How does a protein grip a surface where small nonpolar side chains and exposed backbone lie among charged glutamates and arginines? It has to cover the greasy parts while leaving the polar groups either a partner or access to water. That is the problem this site on a bacterial nicotinamidase poses for a nanobody (VHH).

The target sequence is: MEALILVDLQHDFMPGGALGVPGGDEVLDVALEMSRRLQWVFATQDWHPAGHKSFASSHPGKQVGDSIKLNGLDQNLWPDHCVQGTRGAELVEPIAALPLAGIVRKGQDPEVDSYSGFFDNGRRHETELRAVLEERRLRKVIVMGLATDFCVKATALDAIACGFEVSLLVPGCRAVNLRPDDGAQAIQQMEAAGITLLHELPN

The starting nanobody is: QLQLVESGGGLVQAGGSLRLSCTASGSSYAMGWFRQGPGKEREFVAVINKDGSSTYYVDSVKGRFTISRDNAKNTLYLQMNSLKSEDTAVYYCAAPNPIGLGQPGYWGKGTRVTVSS

In silico complex, binder last:
């Protein structure tokens, strides 16, 4: 019995959003088809307070694209995005309407970013996602969403480290590509970690 | 467990109207309508939030379809006006599991709408 993890399918990550991922809207049809096939569908959701320290606007003299040390961790600085209570933070409507088994919010602590659906970037706080999957005996997970080279990678790597059997649904992923090969390198890293790559929708 | 039962589908001429209903066996949060046309993937149609104060529609149905709910009756509605042949589909209601995190969400069984030219 398999679970689907839909990573961060939110307005701010769609083309035209505050942190738009190129081609990010193209994953939605994949998500809808996979959700038809699977009973257990979870969504992760970036859910930042205003003034989150991952935002460049929270650091005078810094700009988007800069990197800082944030409480001992390397931190890329982003535009303000997925701010609690804004439309940008909401799951896009087709995803919000799905029969989701749960929505797992992340990035709520203003002092640490959370790319993974399982842990914050400092691995100091764990979300409910692992516990819920284990309680339901969901040992196989399929990961897809946004972005391949950030939240998808972090979520899939944490899932494999937690002992799940992990597949990445490649056509359901789109990358930021701060550098042109970042998405491709993320996929290679995930495969090297024991994640199975799915290049077509499974039957 | 939440059960969803759609009704109100049928055969209708283009330009006509139908009203779909979905009765839920319990309370739910946001609820939505999806459809699957012949040879197509399932696609989103409309969603309404828990208290009915916010709605959203796919562009192809805006101005023609209206989603609503009656929470006293645990019933979701889709009023479909000015029907077109491309609206021919099996229509499904969907809801996340109202019991909370870690329970499966639910699809209805579907109700068939056929729009004849």
């Amino acid at each position: 019995m398999e679970a689907l993890i839909l990573v961060d399918l939110q307005h701010d990550f769609m083309p035209g959003g505050a942190l738009g991922v190129p081609g990010g809207d193209e994953v939605l049809d994949v998500a809808l088809e996979m959700s038809r096939r699977l009973q257990w569908v979870f969504a992760t959701q970036d859910w930042h307070p205003a003034g989150h320290k991952s935002f460049a606007s929270s650091h005078p003299g810094k700009q988007v694209g800069d990197s800082i040390k944030l409480n001992g961790l390397d931190q890329n600085l982003w535009p303000d995005h997925c701010v609690q209570g804004t439309r940008g933070a909401e799951l896009v409507e087709p995803i919000a309407a799905l029969p989701l088994a749960g929505i797992v919010r992340k990035g709520q602590d203003p002092e640490v970013d959370s790319y993974s659906g399982f842990f914050d970037n400092g691995r100091r706080h764990e979300t409910e996602l692992r516990a819920v999957l284990e309680e339901r005996r969901l040992r196989k997970v399929i990961v897809m969403g946004l972005a391949t080279d950030f939240c998808v990678k972090a979520t899939a790597l944490d899932a494999i480290a937690c002992g799940f059997e992990v597949s990445l649904l490649v056509p359901g992923c789109r990358a930021v590509n701060l550098r042109p090969d970042d998405g491709a390198q993320a996929i290679q890293q995930m495969e090297a970690a024991g994640i199975t790559l799915l290049h077509e929708l499974p039957n | 467990q939440l059960q969803l039962v759609e009704s109100g589908g049928g055969l209708v001429q283009a330009g006509g109207s139908l009203r779909l209903s979905c009765t839920a066996s319990g309370s739910s949060y946001a609820m939505g309508w999806f459809r699957q046309g012949p040879g197509k993937e399932r696609e989103f149609v409309a969603v309404i939030n828990k208290d009915g104060s916010s709605t959203y529609y796919v562009d192809s149905v805006k101005g023609r379809f209206t989603i609503s709910r009656d929470n006293a009756k645990n019933t979701l509605y889709l009023q479909m006006n000015s029907l077109k042949s491309e609206d021919t589909a099996v229509y499904y209601c969907a809801a996340p599991n109202p019991i909370g995190l870690g329970q499966p969400g639910y699809w209805g069984k579907g109700t068939r709408v056929t729009v004849s030219s």

All structures and binding outcomes here are computer predictions, not measurements. Residues are numbered sequentially along each chain, without an antibody scheme.

At the start, binder framework residues F34, F44, V47 and Y56 lie against the target stretch from E93 to L98. The binder's CDR3 loop and the adjoining W107 reach target residues including Q39, W40, P99, A101 and R136. Each round alters the best design so far, called the baseline, and is compared with it.

What happens when G105S gives a binder glycine a small polar side chain? G105 only grazes target loop residues Q39, P99, L100 and A101. The modelled interaction gets weaker, and the starting design remains the baseline. The variant has no reliable predicted placement, so its contacts are unknown. Serine may need more room than is available, or may disfavor a backbone shape that glycine allows.

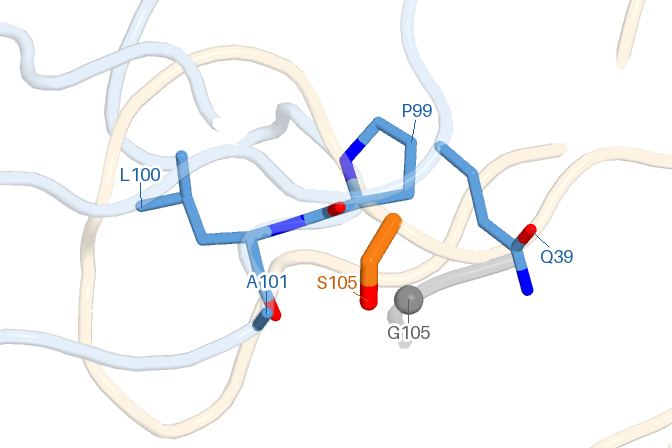
Binder substitution G105S is shown with the old residue in gray, the new one in orange, and target Q39, P99, L100 and A101 in blue. These views use one predicted model apiece and draw its polar contacts as dashes; some don't hold up in repeat predictions, and the text doesn't count them.

Can leucines stand in for the binder's loop prolines, through P96L and P104L? P96 brushes target L98, P99 and L100, while P104 rests against target Q39 and W40. The pair is predicted to destabilize the complex and is dropped. No dependable binding geometry emerges. Losing the proline rings may loosen the loop, although this round cannot assign the cost to either position.

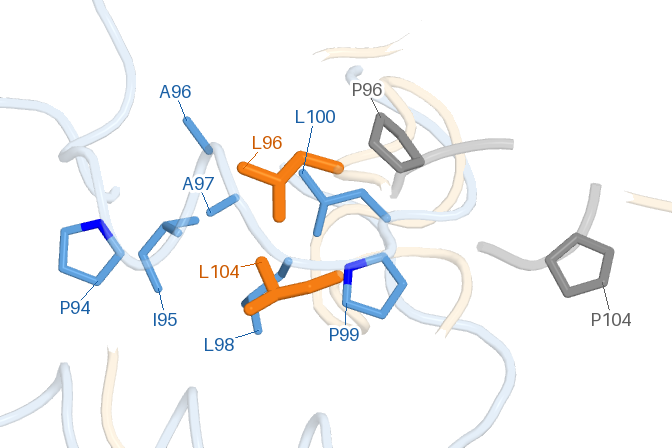
Binder substitutions P96L and P104L are shown with the target stretch from P94 to L100.

What do G102R and Q103F do together? Binder G102 hydrogen bonds through its backbone to the backbone of target A101 and to target R136, a helix residue that also bonds to binder Q103. Computed binding goes down, so the baseline stands. The variant cannot be placed with confidence. Arginine could crowd a close backbone approach, and a phenylalanine side chain cannot supply glutamine's hydrogen bond, so either might contribute.

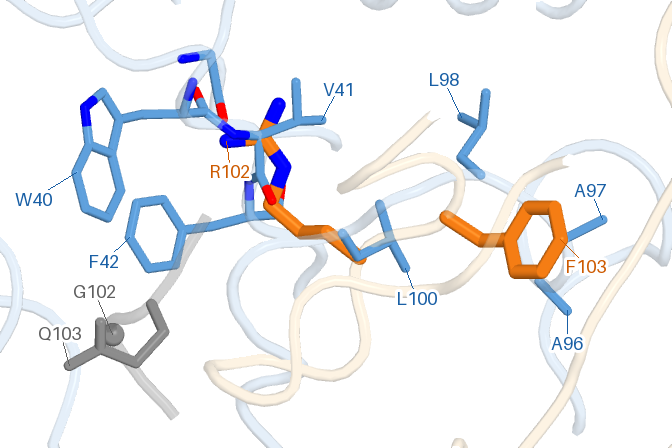
Binder substitutions G102R and Q103F appear with target residues including W40, F42, L98 and L100.

How does the binder respond to Q103S with Y106R? Q103 hydrogen bonds to target R136, and Y106, at the end of CDR3, makes only glancing contact with target P99. The modelled interaction gets stronger, and both substitutions enter the baseline. The shorter serine keeps the bond to R136, and arginine skims P99 much as tyrosine does. These nearly unchanged contacts do not explain the gain or show which substitution supplies it.

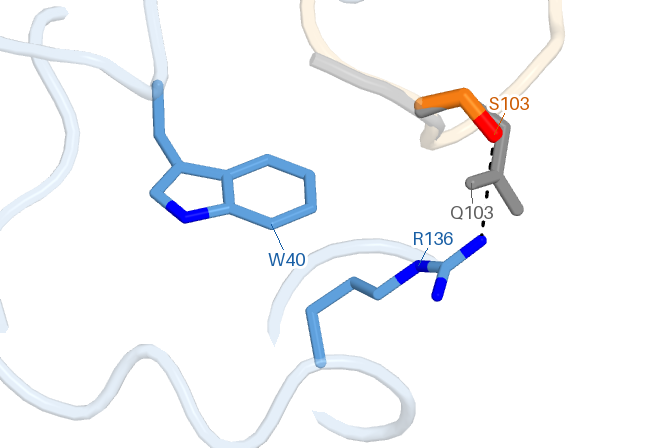
Binder substitution Q103S is shown beside target W40 and R136.

What if S103W puts a large aromatic ring at that serine? In the baseline, binder S103 hydrogen bonds to target R136. The substitution is computed to be strongly unfavorable, and serine stays. There is no trustworthy pose to inspect. Since both glutamine and serine can bond to R136, a reasonable inference is that this position suits a modest polar group better than a bulky ring.

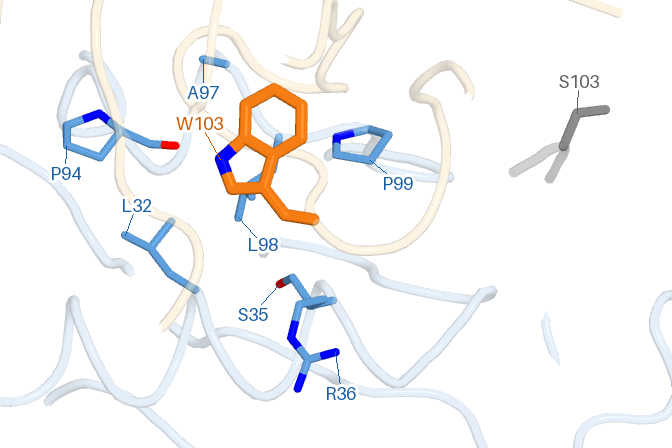
Binder substitution S103W is shown with target residues including L32, S35, R36 and P99.

What does R106Y do, restoring tyrosine while S103 remains? Binder R106 has just a light contact with target P99. Computed binding goes down, so arginine is retained. Tyrosine makes the same light contact, which leaves the cause unclear, but the comparison shows that arginine itself helps in this background. Its charge or its ease of solvation may matter more than any direct contact.

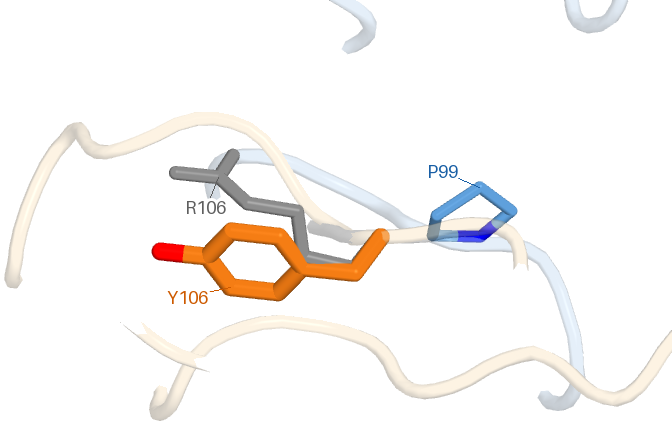
Binder substitution R106Y is shown next to target P99.

How does P96W fare near the base of CDR3? Binder P96 lightly touches the target from A96 to L100, where a helix gives way to a loop. The modelled interaction gets much weaker, and proline is kept. The variant finds no convincing position on the target. Light contact need not mean spare room, and tryptophan may be too large or may remove a useful backbone restraint. Either idea also fits the earlier round containing P96L.

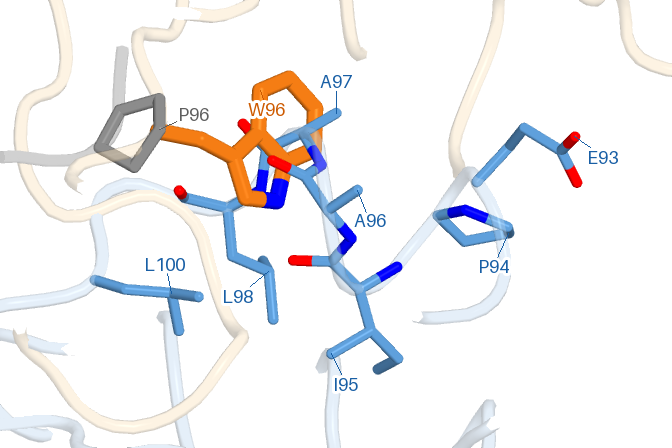
Binder substitution P96W appears with target residues including E93, A96, A97, L98 and L100.

What comes of combining I99T and G105A? Binder I99 has no persistent target contact, while G105 in the current baseline forms backbone hydrogen bonds with the backbone of target P99 and L100. The combination is predicted to destabilize the complex greatly and is set aside. Its binding geometry is uncertain. An added methyl group could disturb the backbone pairing, but an effect of threonine on loop shape cannot be excluded.

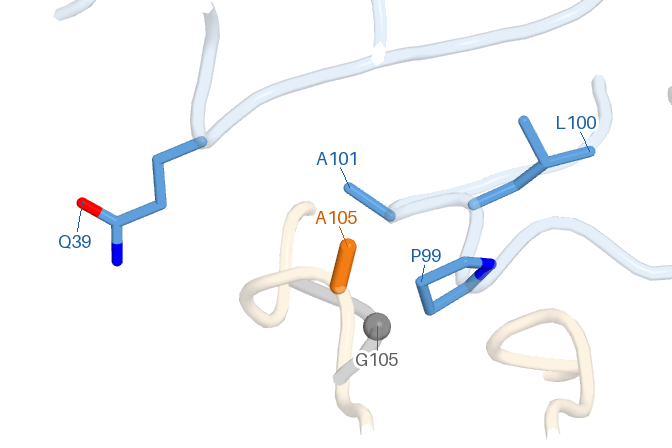
Binder substitution G105A is shown with target Q39, P99, L100 and A101.

What happens when V47F enlarges a framework side chain just before CDR2? Binder V47 sits against target helix residues E93 and A97. Computed binding goes up sharply, and F47 joins the baseline. Phenylalanine keeps those contacts and also reaches target A96. Elsewhere, binder L101 gains contact with target F42, while binder F44 loses its contact with A97. The small alanines probably leave a shallow nonpolar surface that a flat ring covers more fully than valine can.

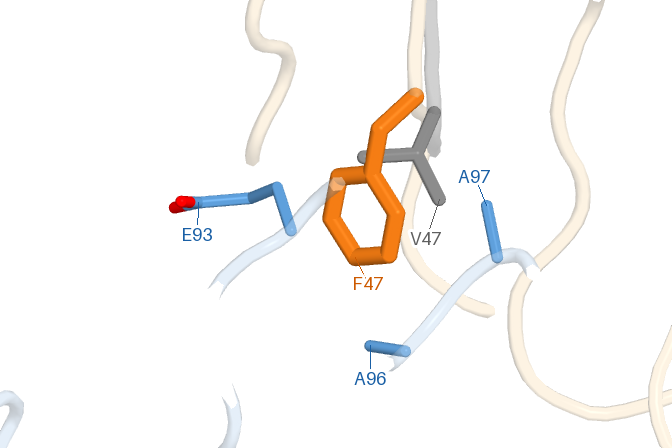
Binder substitution V47F is shown against target E93, A96 and A97.

Can a polar side chain take a proline's place, as in P104Q? Binder P104 nestles against target Q39 and the strand residue W40. The substitution is computed to be highly unfavorable and is not kept. Glutamine still touches both and adds a hydrogen bond to the Q39 backbone, while binder N97 gains packing and a hydrogen bond with target A101. Binder R42 also moves out of range of the like-charged target R36. However, binder G105 loses its backbone bond to target P99, and binder L101 loses target F42. Proline probably holds the loop in a shape worth more than the added bonds.

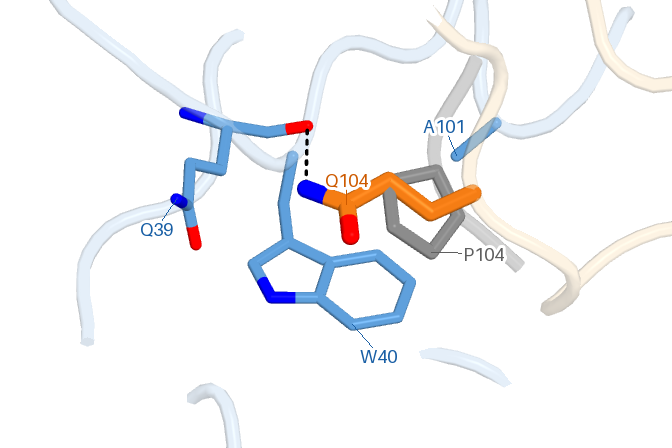
Binder substitution P104Q is shown with target Q39, W40 and A101.

What does L101Y change in the middle of CDR3? Binder L101 lies against target strand residues F42 and G102 and helix residues E128 and V132. Computed binding is essentially unchanged, and the baseline keeps leucine. Tyrosine stays against E128 and V132 and hydrogen bonds to E128, but gives up the strand contacts. The binder's own G102 also loses its backbone bond to target A101. The gains and losses appear to cancel.

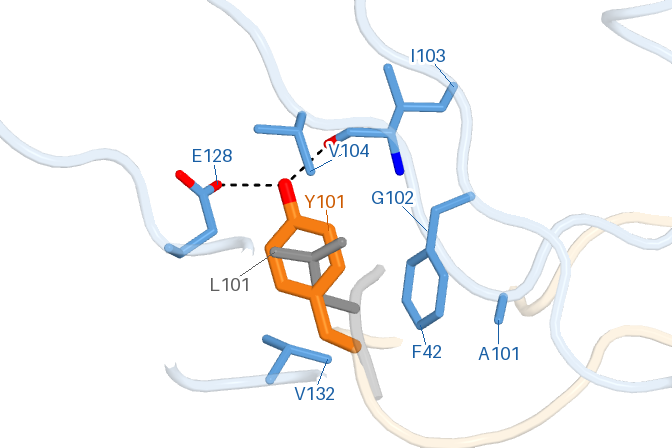
Binder substitution L101Y appears with target residues including F42, G102, E128 and V132.

How do the aromatic substitutions P104Y and R106F fare together? Binder P104 leans on target Q39 and W40, and R106 just reaches target Q39 and P99. The modelled interaction gets far weaker, and neither is carried forward. The nanobody adopts a different pose, with Y104 against target E26 and F106 lacking any lasting contact. Both positions have already lost ground when changed alone, so both may contribute here.

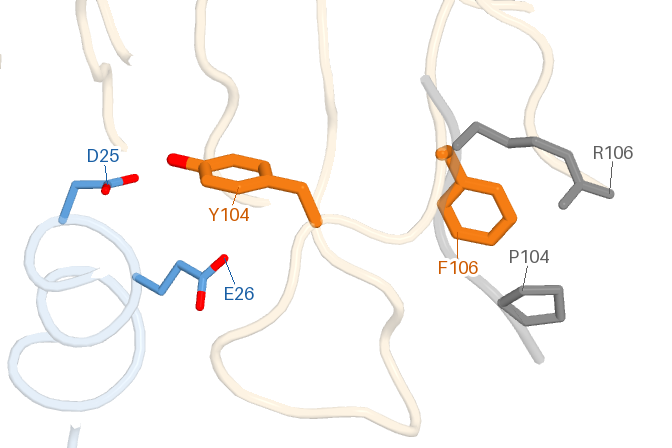
Binder substitutions P104Y and R106F are shown with target D25 and E26.

What about pairing L101V with G105A? Binder L101 covers target F42, G102, E128 and V132, while binder G105 pairs with the backbone of target P99 and L100. Computed binding falls steeply, leaving the baseline as it is. The prediction offers no firm arrangement of the complex. Valine may be too short to span leucine's patch, but the accompanying alanine prevents a separate judgment of it.

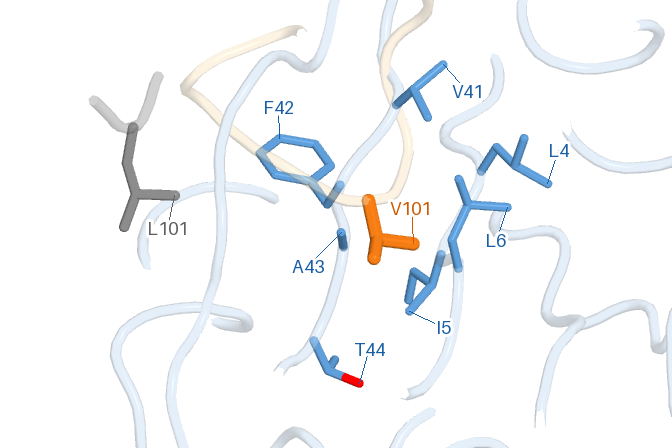
Binder substitution L101V is shown with target residues including V41, F42, A43 and T44.

What follows when G105F brings a ring to the target loop? Binder G105 meets target P99 and L100 through hydrogen bonds between the main chains. Phenylalanine is predicted to destabilize the complex severely, so glycine stays. No pose is certain enough to read contacts from. The likely difficulty, consistent with the serine variant, is that a side chain interferes with the close approach of the backbones.

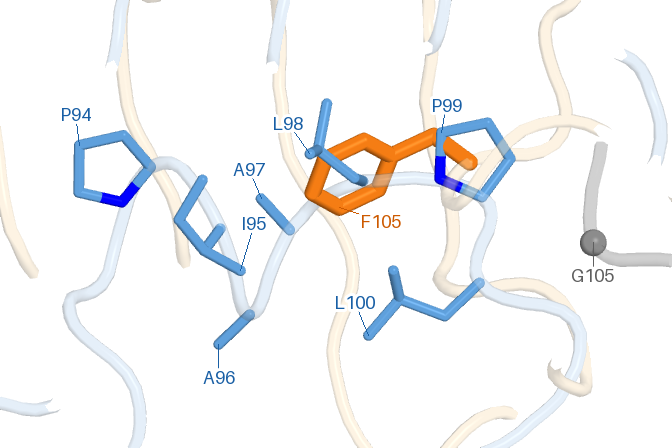
Binder substitution G105F appears with the target stretch from P94 to L100.

And what does G105A do on its own? It adds only a methyl group to the binder glycine that bonds to the backbone of target P99 and L100. The change is computed to be very unfavorable and is discarded. Again the binder has no reliable placement. Alanine alone could therefore account for the losses seen with I99T and L101V, whose own effects remain unknown. Serine, alanine and phenylalanine all do worse here, which suggests a need for glycine's small size or its unusual backbone angles.

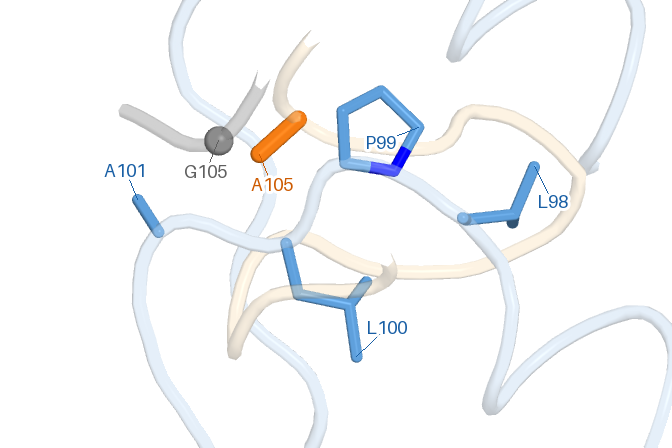
Binder substitution G105A is shown beside target L98, P99, L100 and A101.

How does G102Y affect the complex? The backbone of binder G102 hydrogen bonds to target R136 and to the backbone of target A101. The modelled interaction becomes much weaker, and the baseline is retained. The variant's contacts cannot be assigned with confidence. As with arginine in the earlier paired round, a large side chain may block the approach or distort the turn that presents this backbone.

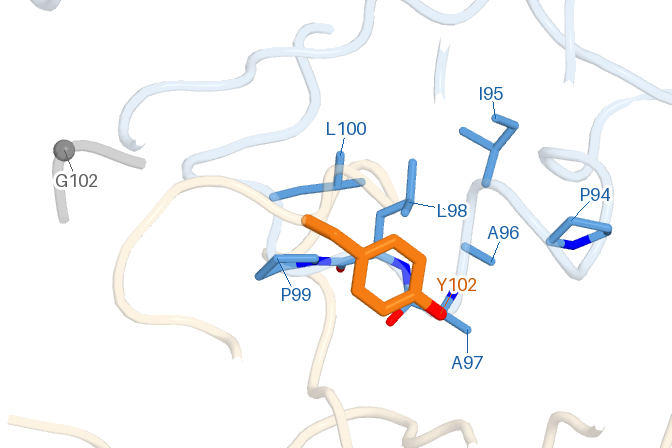
Binder substitution G102Y is shown with target residues P94 through L100.

The best design of the series carries V47F, Q103S and Y106R. Its predicted binding is far stronger than that of the starting nanobody, and its interface is modelled with confidence.

Its sequence is: QLQLVESGGGLVQAGGSLRLSCTASGSSYAMGWFRQGPGKEREFVAFINKDGSSTYYVDSVKGRFTISRDNAKNTLYLQMNSLKSEDTAVYYCAAPNPIGLGSPGRWGKGTRVTVSS

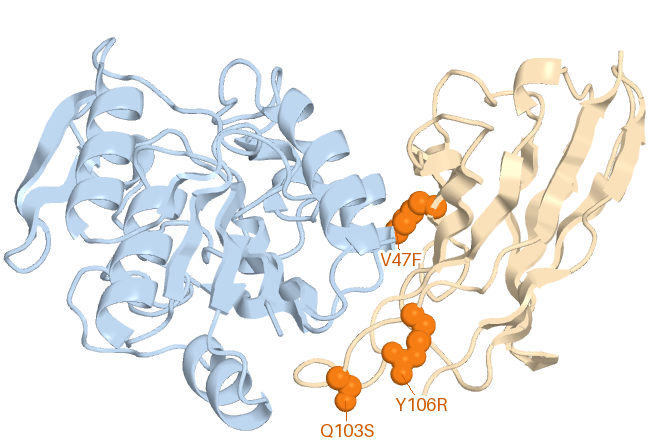
The whole final complex shows the target in pale blue and the binder in pale orange, with side chains that differ from the start as orange spheres.

What, then, does this target want from a binder? The predictions favor aromatic cover from the framework. Binder F47 lies over target E93, A96 and A97, where it clearly outperforms valine. Binder F34, F44, Y56 and W107 extend that cover to residues including target L32, P94, L98 and P99, although no round tests them.

In CDR3, the predictions favor glycine at binder positions 102 and 105, pairing with the target backbone from P99 to A101, and proline at 96 and 104, probably to hold the loop's shape. Position 101 accepts leucine or tyrosine against target E128 and V132. Serine is preferred to tryptophan at 103, and arginine to tyrosine at 106. The changes to avoid are adding side chains at those glycines, replacing the prolines, putting a bulky ring at 103, and gaining a side-chain hydrogen bond at the expense of existing backbone pairing and packing.